The starting design was an antibody Fv modelled against a DUF6916 domain-containing protein from Pseudomonadaceae. Its VH domain lay across several target strands and reached an adjoining loop, while VL sat mainly against loops.

Target: MLNLISAEHFLQLQGQVCEFAADTGETLLLRVDSVNLKPNARMPSASAETRVPFSVGLTAMQPTRFMDGSCTVELPQLGRVSQLMVLREAALDRDPTQHYFQILFN

Starting design: VH: QVQLVESGAEVKKPGSSVKVSCKASGGSLREHFVSWVRQAPGRGLEWMGRFFPELRKANYAQNFPGRVTITADKSTSTVYMELRSLTSDDTAVYYCARDEPWGSFGVWGQGTMVTVSS VL: AIRMTQSPSTLSASVGDRVTITCRASQTTDSFIAWYQQKPGKAPKLLIYDESNLQSGVPSRFSGSGSGTEFTLTISSLQPDDFATYYCQQFDSSNIYTFGQGTRLEIK

Predicted starting complex, target first:
Amino acid sequence: MLNLISAEHFLQLQGQVCEFAADTGETLLLRVDSVNLKPNARMPSASAETRVPFSVGLTAMQPTRFMDGSCTVELPQLGRVSQLMVLREAALDRDPTQHYFQILFN
Amino acid sequence: QVQLVESGAEVKKPGSSVKVSCKASGGSLREHFVSWVRQAPGRGLEWMGRFFPELRKANYAQNFPGRVTITADKSTSTVYMELRSLTSDDTAVYYCARDEPWGSFGVWGQGTMVTVSS
Amino acid sequence: AIRMTQSPSTLSASVGDRVTITCRASQTTDSFIAWYQQKPGKAPKLLIYDESNLQSGVPSRFSGSGSGTEFTLTISSLQPDDFATYYCQQFDSSNIYTFGQGTRLEIK
């Protein structure tokens, strides 16, 4: 399932709020804010047929103490997809009152 | 700069329902939880439930089992709270409030007095 | 469900006093804590969010602190405009908001 996920599945969701169910039982409402293609992050041994690496930037719609964990979300065409590793990230230059997360795909 | 304006005062009979509206001006409610909080005369604040218009997701307080429904119009500029099976204990001021900063209520409506009497 | 208990229920104080209001959660939780001021006939006004962050436009004499099960609102030097009722409120991963019962701050 995870190897079938592409940047296009998240690009279709950009600007939308999605429900991420954490394995801990917590529900995270995260807006898909960015999808960043990382073609230069391919493994040296990877073939041209492998998925282009990408990252998904997410912003929470409510506060949470969630740091990192496996989550389930509904994706277009694929339906319910589990075992997505959602990782908290620092605000950096963004609004520090908001909570930010990312998902990395290699 | 967002303001929340609620519908006018209501007088209701026991056993009936009331539906209070909350309209945003200067912004949208689409990506915000909107809560309803009531306050009986001389009493404290009591959270009733919340609604996220974009996802149509609601959470309700356990002390209103099956009696509260929160909805929004298609434009997501107006949120409604319906309270059913009214009793005199439901006489209160009903506030809508927008959740921002997250987990707290930074913007409140002016309150709607609902009086339940026979 | 988490219960929030404020103390004291009523507090009499004079202009210039340092005032502390306490809010206790019934159990340790992953709560986010807010504090509100309410005057008669008006909607509550947010003062403090996420335990210690001052809301925009709120005077710096207001501060919040706490962790675990005990949280405090402090007014460092009470002003005439500060006589009101104060509420704490928690939010946590259960997606429920809970208010304390309120503290009425009166002029002595």

All structures and changes in binding were computed, and none was measured in the laboratory. Numbering runs sequentially along each chain; binder residues are marked VH or VL, and unmarked residues belong to the target.

On the strands, VH Phe33, Phe52 and Leu55 covered Val17 and Leu29, flanked by salt bridges from VH Glu31 to target Arg31 and from VH Lys57 to target Glu19. VH Trp102, VL Phe32 and VL Phe91 lay along the target loop from Met61 to Arg65. This design was the first running best.

## Design 1

Following VH L55F/VL F91I, the predicted complex was far less stable. VH Leu55 had rested on Val17 and Leu29, and VL Phe91 on Gln62 and Pro63, but the variant could not be placed reliably. Crowding at the strands, loss of a ring at the loop, or both may have been responsible.

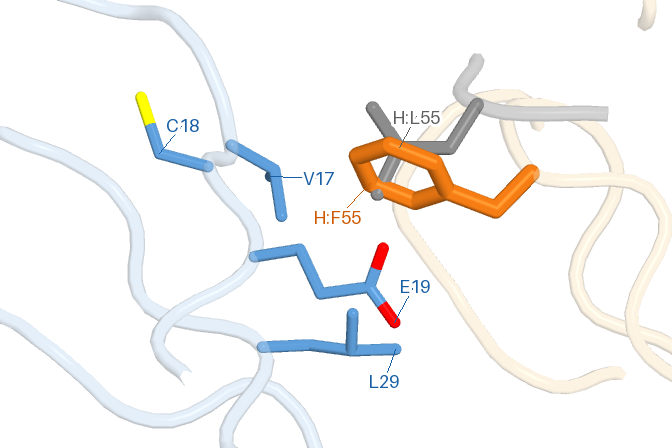
VH L55F is shown near Val17, Glu19 and Leu29, with the old side chain gray, the new one orange and target residues blue. The close-ups each come from a single predicted structure, whose polar contacts are dashed; the text counts only contacts that most of the models share.

## Design 2

The VH E54K variant was expected to bind on par with the running best and was not kept. Lysine preserved the packing on Val17 and added a hydrogen bond to the Gly15 backbone. Charge apparently mattered little here.

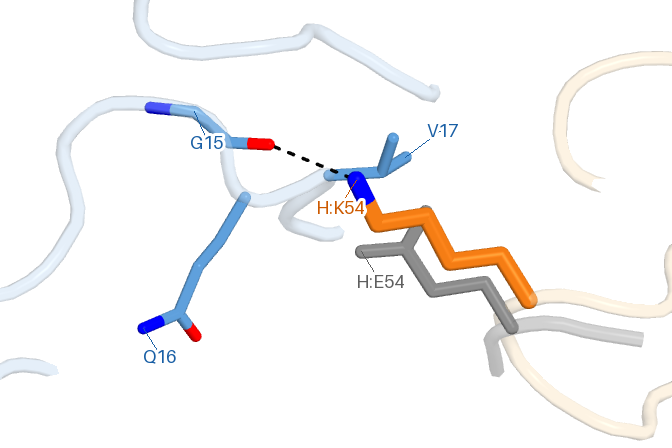
VH E54K is shown with Gly15, Gln16 and Val17.

## Design 3

With VH F33Q, the binder's modelled hold loosened greatly. The phenylalanine had lain against Leu29 and Gln62, and no dependable arrangement emerged without it. A polar amide was probably a poor cover for the hydrophobic leucine.

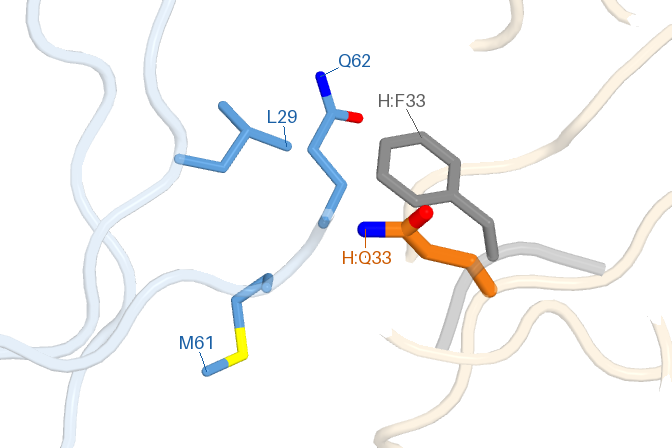
VH F33Q is laid onto the earlier pose beside Leu29, Met61 and Gln62.

## Design 4

Bearing VH E31A/VL F32L, the binder was predicted to bind much less strongly. Alanine could not keep the salt bridge to Arg31, and leucine replaced a ring that had spanned Pro63, Thr64, Arg65 and His99. The binding geometry became uncertain, and the two effects could not be separated.

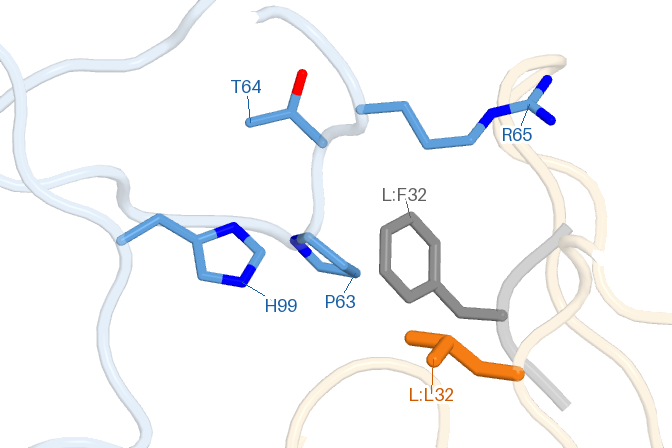
VL F32L is shown with Pro63, Thr64, Arg65 and His99.

## Design 5

VL S31Q appeared to have no effect on predicted binding and was set aside. Both residues hydrogen-bonded to Arg65 through their own backbone, which likely explains why the side chain could change.

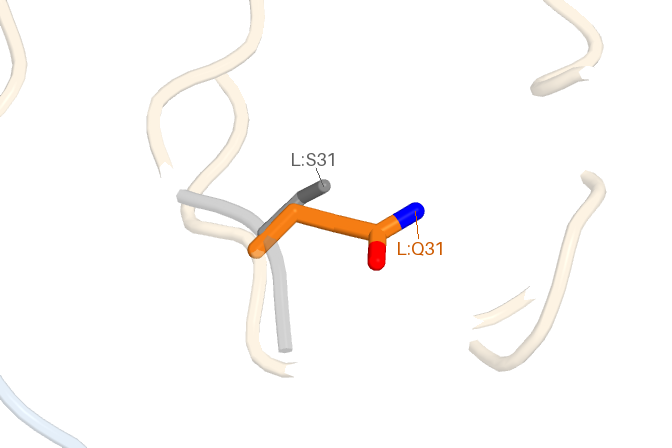
VL S31Q is shown with no target residue near enough to draw.

## Design 6

Following VH F52G/VL F91K, the computed complex lost much of its stability. Glycine removed the ring covering Val17 and Met61, while lysine put a charge where a ring had met Gln62 and Pro63. Either loss of packing could explain why no convincing pose remained.

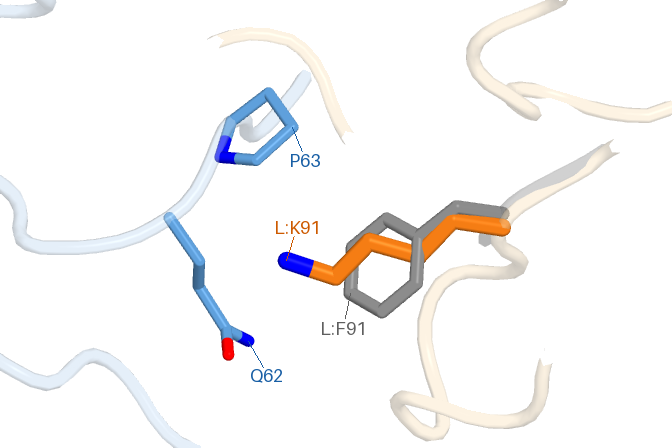
VL F91K is superimposed on the earlier pose near Gln62 and Pro63.

## Design 7

The VL F32Q variant was predicted to bind far more weakly than the running best, and its position on the target was unresolved. This single mutation isolated the ring lying across Pro63, Thr64, Arg65 and His99. Its broad, flat face presumably supplied packing that flexible, polar glutamine could not.

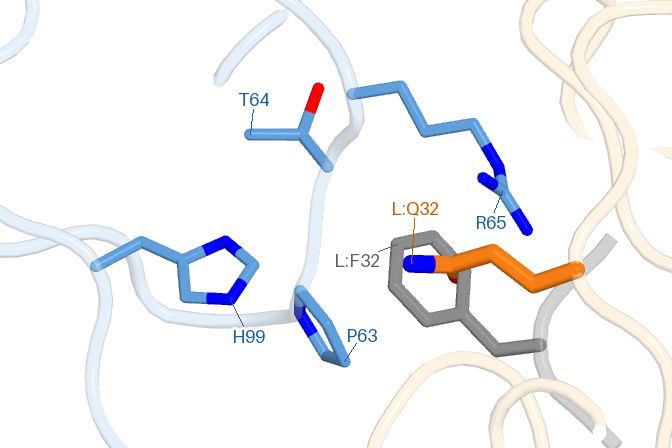
VL F32Q is drawn beside Pro63, Thr64, Arg65 and His99.

## Design 8

With VH E31I/VL Y49F, the predicted hold tightened, and this design became the running best. VH Ile31 gave up the salt bridge to target Arg31 but kept the contact with Val17 and reached Met61. VL Phe49 met Thr97 as tyrosine had, while VH Glu54 lost its packing on Val17. Added hydrophobic contact may have outweighed the salt bridge, although neither mutation was tested alone.

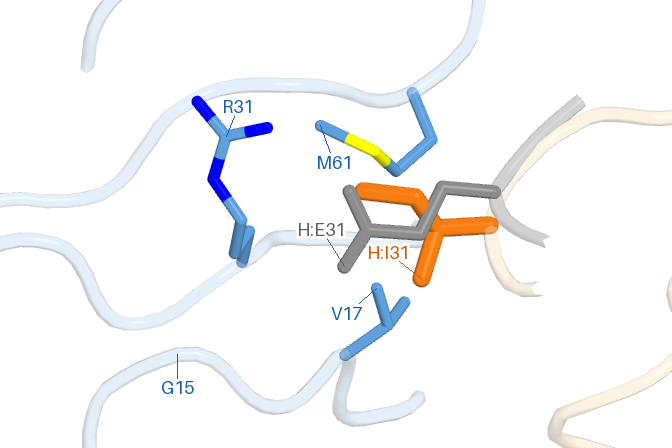
VH E31I is shown with target Gly15, Val17, Arg31 and Met61.

## Design 9

Bearing VH L55F/G103L, the binder was expected to bind far less strongly. VH Leu55 had packed against Leu29, and VH Gly103 had only grazed Pro63. Both replacements added bulk, so crowding plausibly explains the lack of a reliable pose.

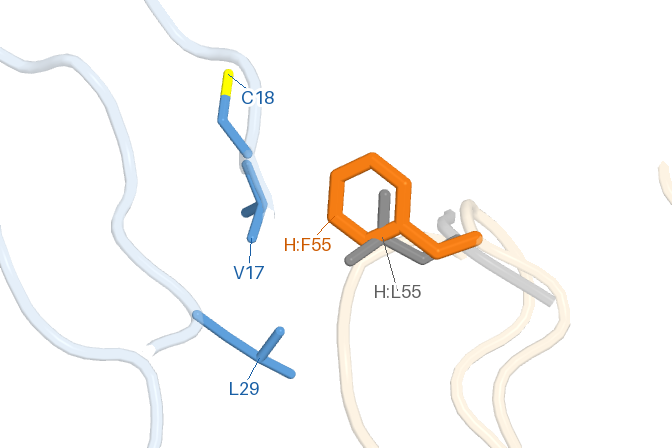
VH L55F is overlaid on the earlier pose with Val17, Cys18 and Leu29.

## Design 10

VH E54H/G103M appeared to impair modelled binding severely, leaving no trustworthy placement. In the running best, VH Glu54 hydrogen-bonded to the Val17 backbone. Histidine may have disturbed that bond, but as in Design 9, a large residue also replaced VH Gly103, suggesting little room there.

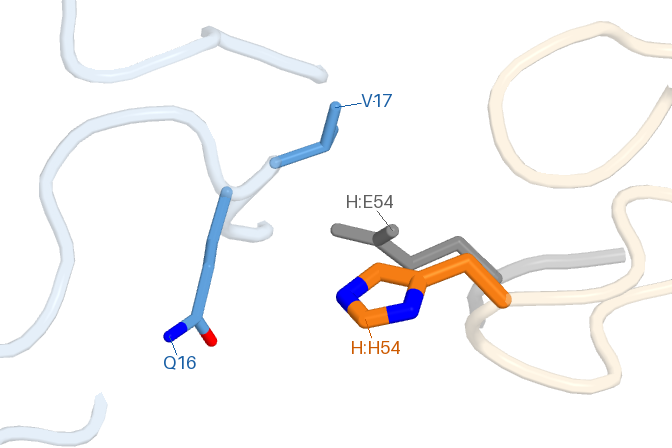
VH E54H is laid onto the earlier pose near Gln16 and Val17.

## Design 11

Following VH P101Q, the predicted complex was more stable, and the mutation was carried forward. Proline had made no persistent contact, whereas glutamine packed against Met61. Neighbouring VH Trp102 exchanged its packing on Met61 and Gln62 for packing and a hydrogen bond with Thr97. Removing proline's backbone constraint may have let CDR-H3 settle differently.

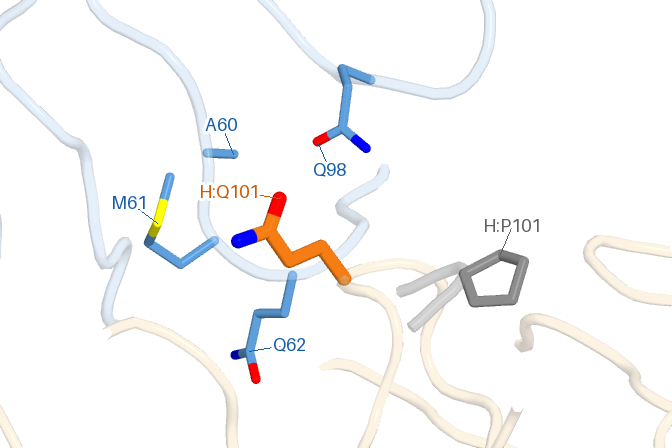
VH P101Q is shown near Ala60, Met61, Gln62 and Gln98, with the old binder laid onto the new pose.

## Design 12

The VH R50H/VL F32I variant showed much weaker computed binding than the running best and had no well-defined pose. Shorter histidine may have missed arginine's hydrogen bond to Gln62, and branched isoleucine probably could not reproduce the ring's coverage of Pro63 through Arg65 and His99.

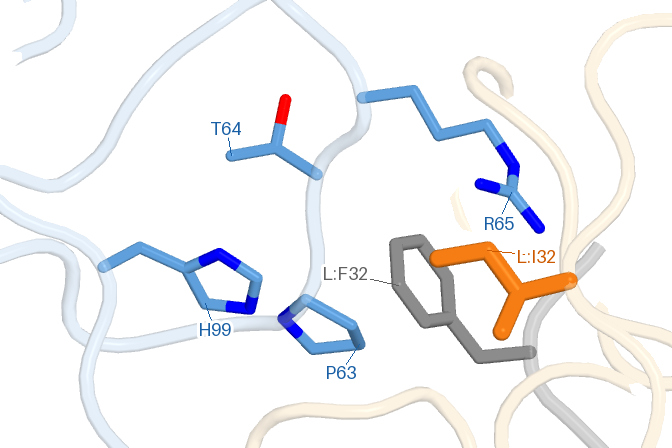
VL F32I is shown beside Pro63, Thr64, Arg65 and His99.

## Design 13

With VH E54Q/Q101Y, the modelled hold tightened, giving a new running best. VH Gln54 retained the packing and hydrogen bond at Val17 and also touched Gln16. VH Tyr101 stayed on Met61, which VH Ile31 no longer contacted. Aromatic rings pair well with methionine, but the gain could have come from either mutation.

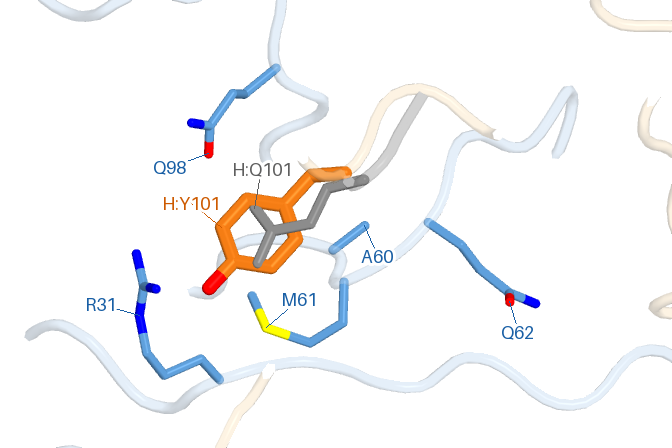
VH Q101Y is shown with target Arg31, Ala60, Met61, Gln62 and Gln98.

## Design 14

Bearing VH R30M, the binder had about the same predicted affinity, so the running best stood. Arginine's hydrogen bond to the Gly15 backbone was lost, and methionine made no lasting contact. That bond probably contributed little.

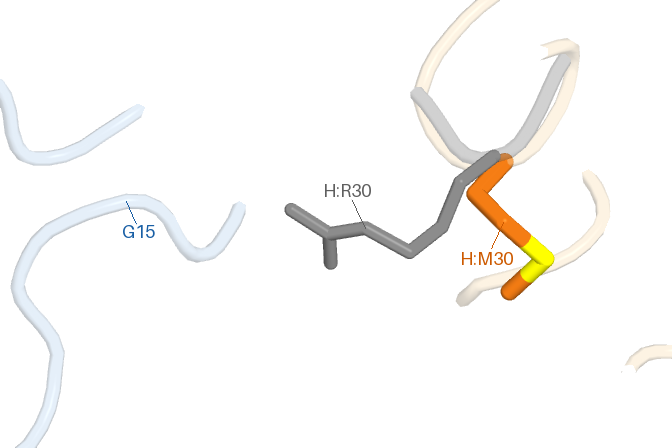
VH R30M is shown next to Gly15.

## Design 15

VL D30E/N53Q appeared to leave computed binding unchanged and was not adopted. The longer glutamate turned a glancing contact with Arg65 into packing, while glutamine lost a faint contact with Thr97. These changes were presumably minor or offsetting.

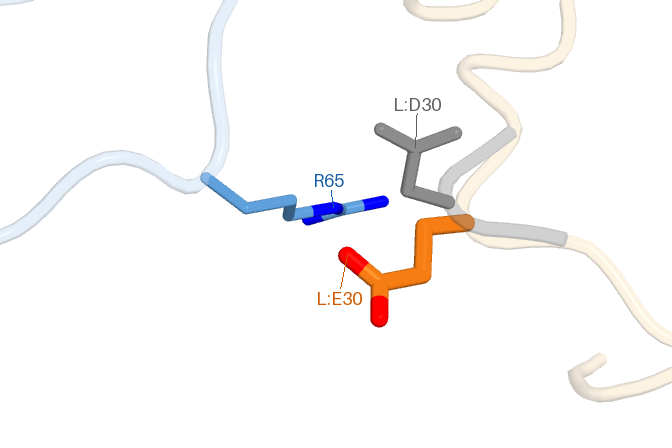
VL D30E is drawn with Arg65.

## Design 16

Following VH I31M, the modelled complex was about equally stable, and isoleucine was retained. Methionine kept the contact with Val17 and extended to target Arg31, yet the extra contact brought no evident benefit. Either hydrophobic side chain seemed adequate.

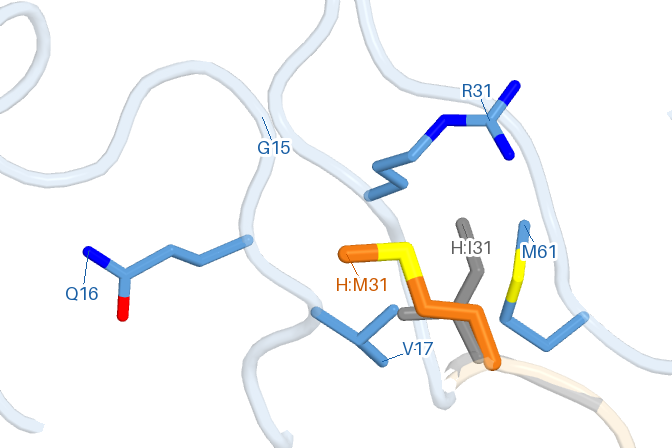
VH I31M is shown with target Gly15, Gln16, Val17, Arg31 and Met61.

## Design 17

The VH I31L/F52V variant was expected to bind far more weakly than the running best. VH Leu31 lost contact with Val17, and VH Val52 merely brushed Leu29, whereas phenylalanine had covered Val17 and Met61. VH Phe33 gained contacts with Met61 and Gln62, and VH Leu55 moved from Leu29 to Val17, but VH Gln54 and VH Trp102 lost their hydrogen bonds to Val17 and Thr97. Together, the mutations seem to have shifted the interface into a poorer fit.

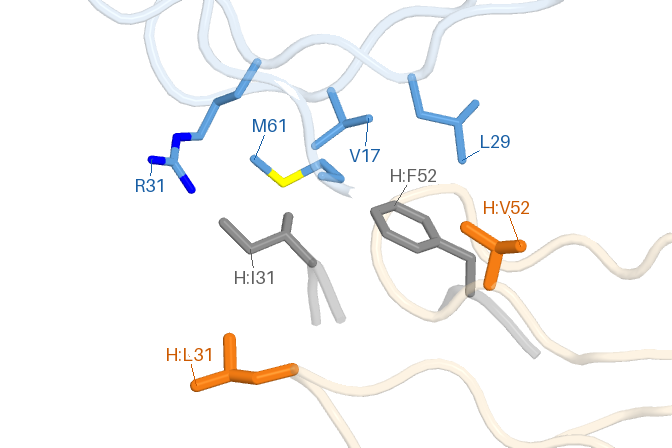
VH I31L/F52V is shown with target Val17, Leu29, Arg31 and Met61.

## Design 18

With VH R30D, the predicted hold was essentially unchanged, and arginine was kept. Aspartate lost the hydrogen bond to the Gly15 backbone and found no stable partner. As with methionine, the position seemed to matter little, even with its charge reversed.

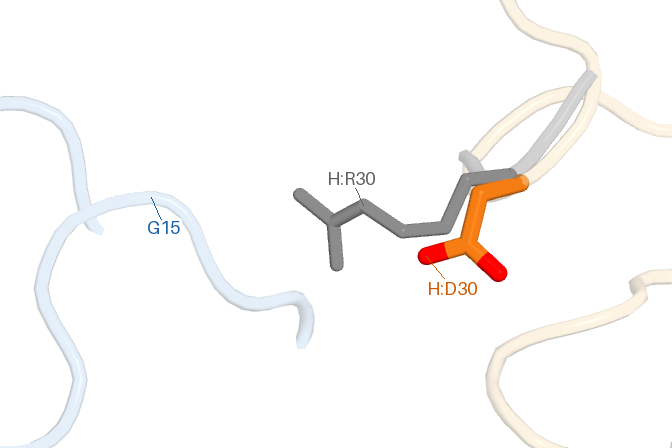
VH R30D is drawn beside Gly15.

## The overall best design

Design 13 was the overall best, with far stronger predicted binding than the start and a confidently modelled interface. It carried VH E31I/E54Q/P101Y and VL Y49F.

Final design: VH: QVQLVESGAEVKKPGSSVKVSCKASGGSLRIHFVSWVRQAPGRGLEWMGRFFPQLRKANYAQNFPGRVTITADKSTSTVYMELRSLTSDDTAVYYCARDEYWGSFGVWGQGTMVTVSS VL: AIRMTQSPSTLSASVGDRVTITCRASQTTDSFIAWYQQKPGKAPKLLIFDESNLQSGVPSRFSGSGSGTEFTLTISSLQPDDFATYYCQQFDSSNIYTFGQGTRLEIK

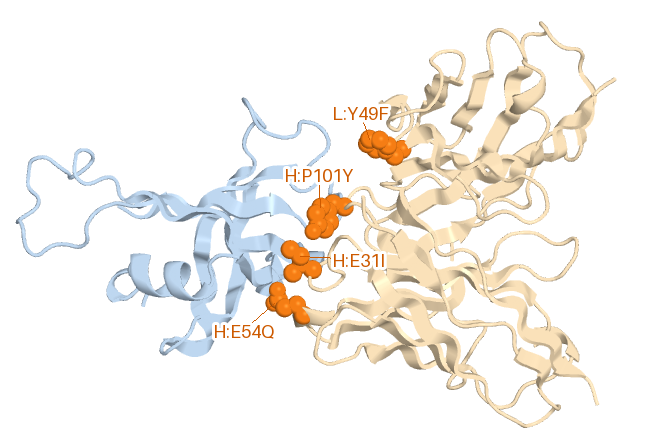
The whole final complex is shown with the target pale blue, the binder pale orange and side chains that differ from the start as orange spheres.

Against this target, the predictions favored hydrophobic cover for Val17, Leu29 and Met61: isoleucine or methionine at VH 31, phenylalanine at VH 33 and 52, and leucine at VH 55. At VH 101 they favored a side chain reaching Met61, with tyrosine doing best in the company of VH Gln54. On the target loops, they favored VL Phe32 and VL Phe91 around Pro63, with VH Trp102 and VL Phe49 at Thr97. The preferred design also kept hydrogen bonds from VH Arg50 and VL Asn95 to Gln62, and the salt bridge from VH Lys57 to Glu19.

The predictions most clearly disfavored exchanging VH Phe33 or VL Phe32 for polar glutamine. Paired mutations also argued, less directly, against shrinking VH Phe52, removing the ring of VL Phe91, or enlarging VH Leu55 or VH Gly103. VH 30 and VL 31 tolerated the substitutions tried but offered no predicted gain.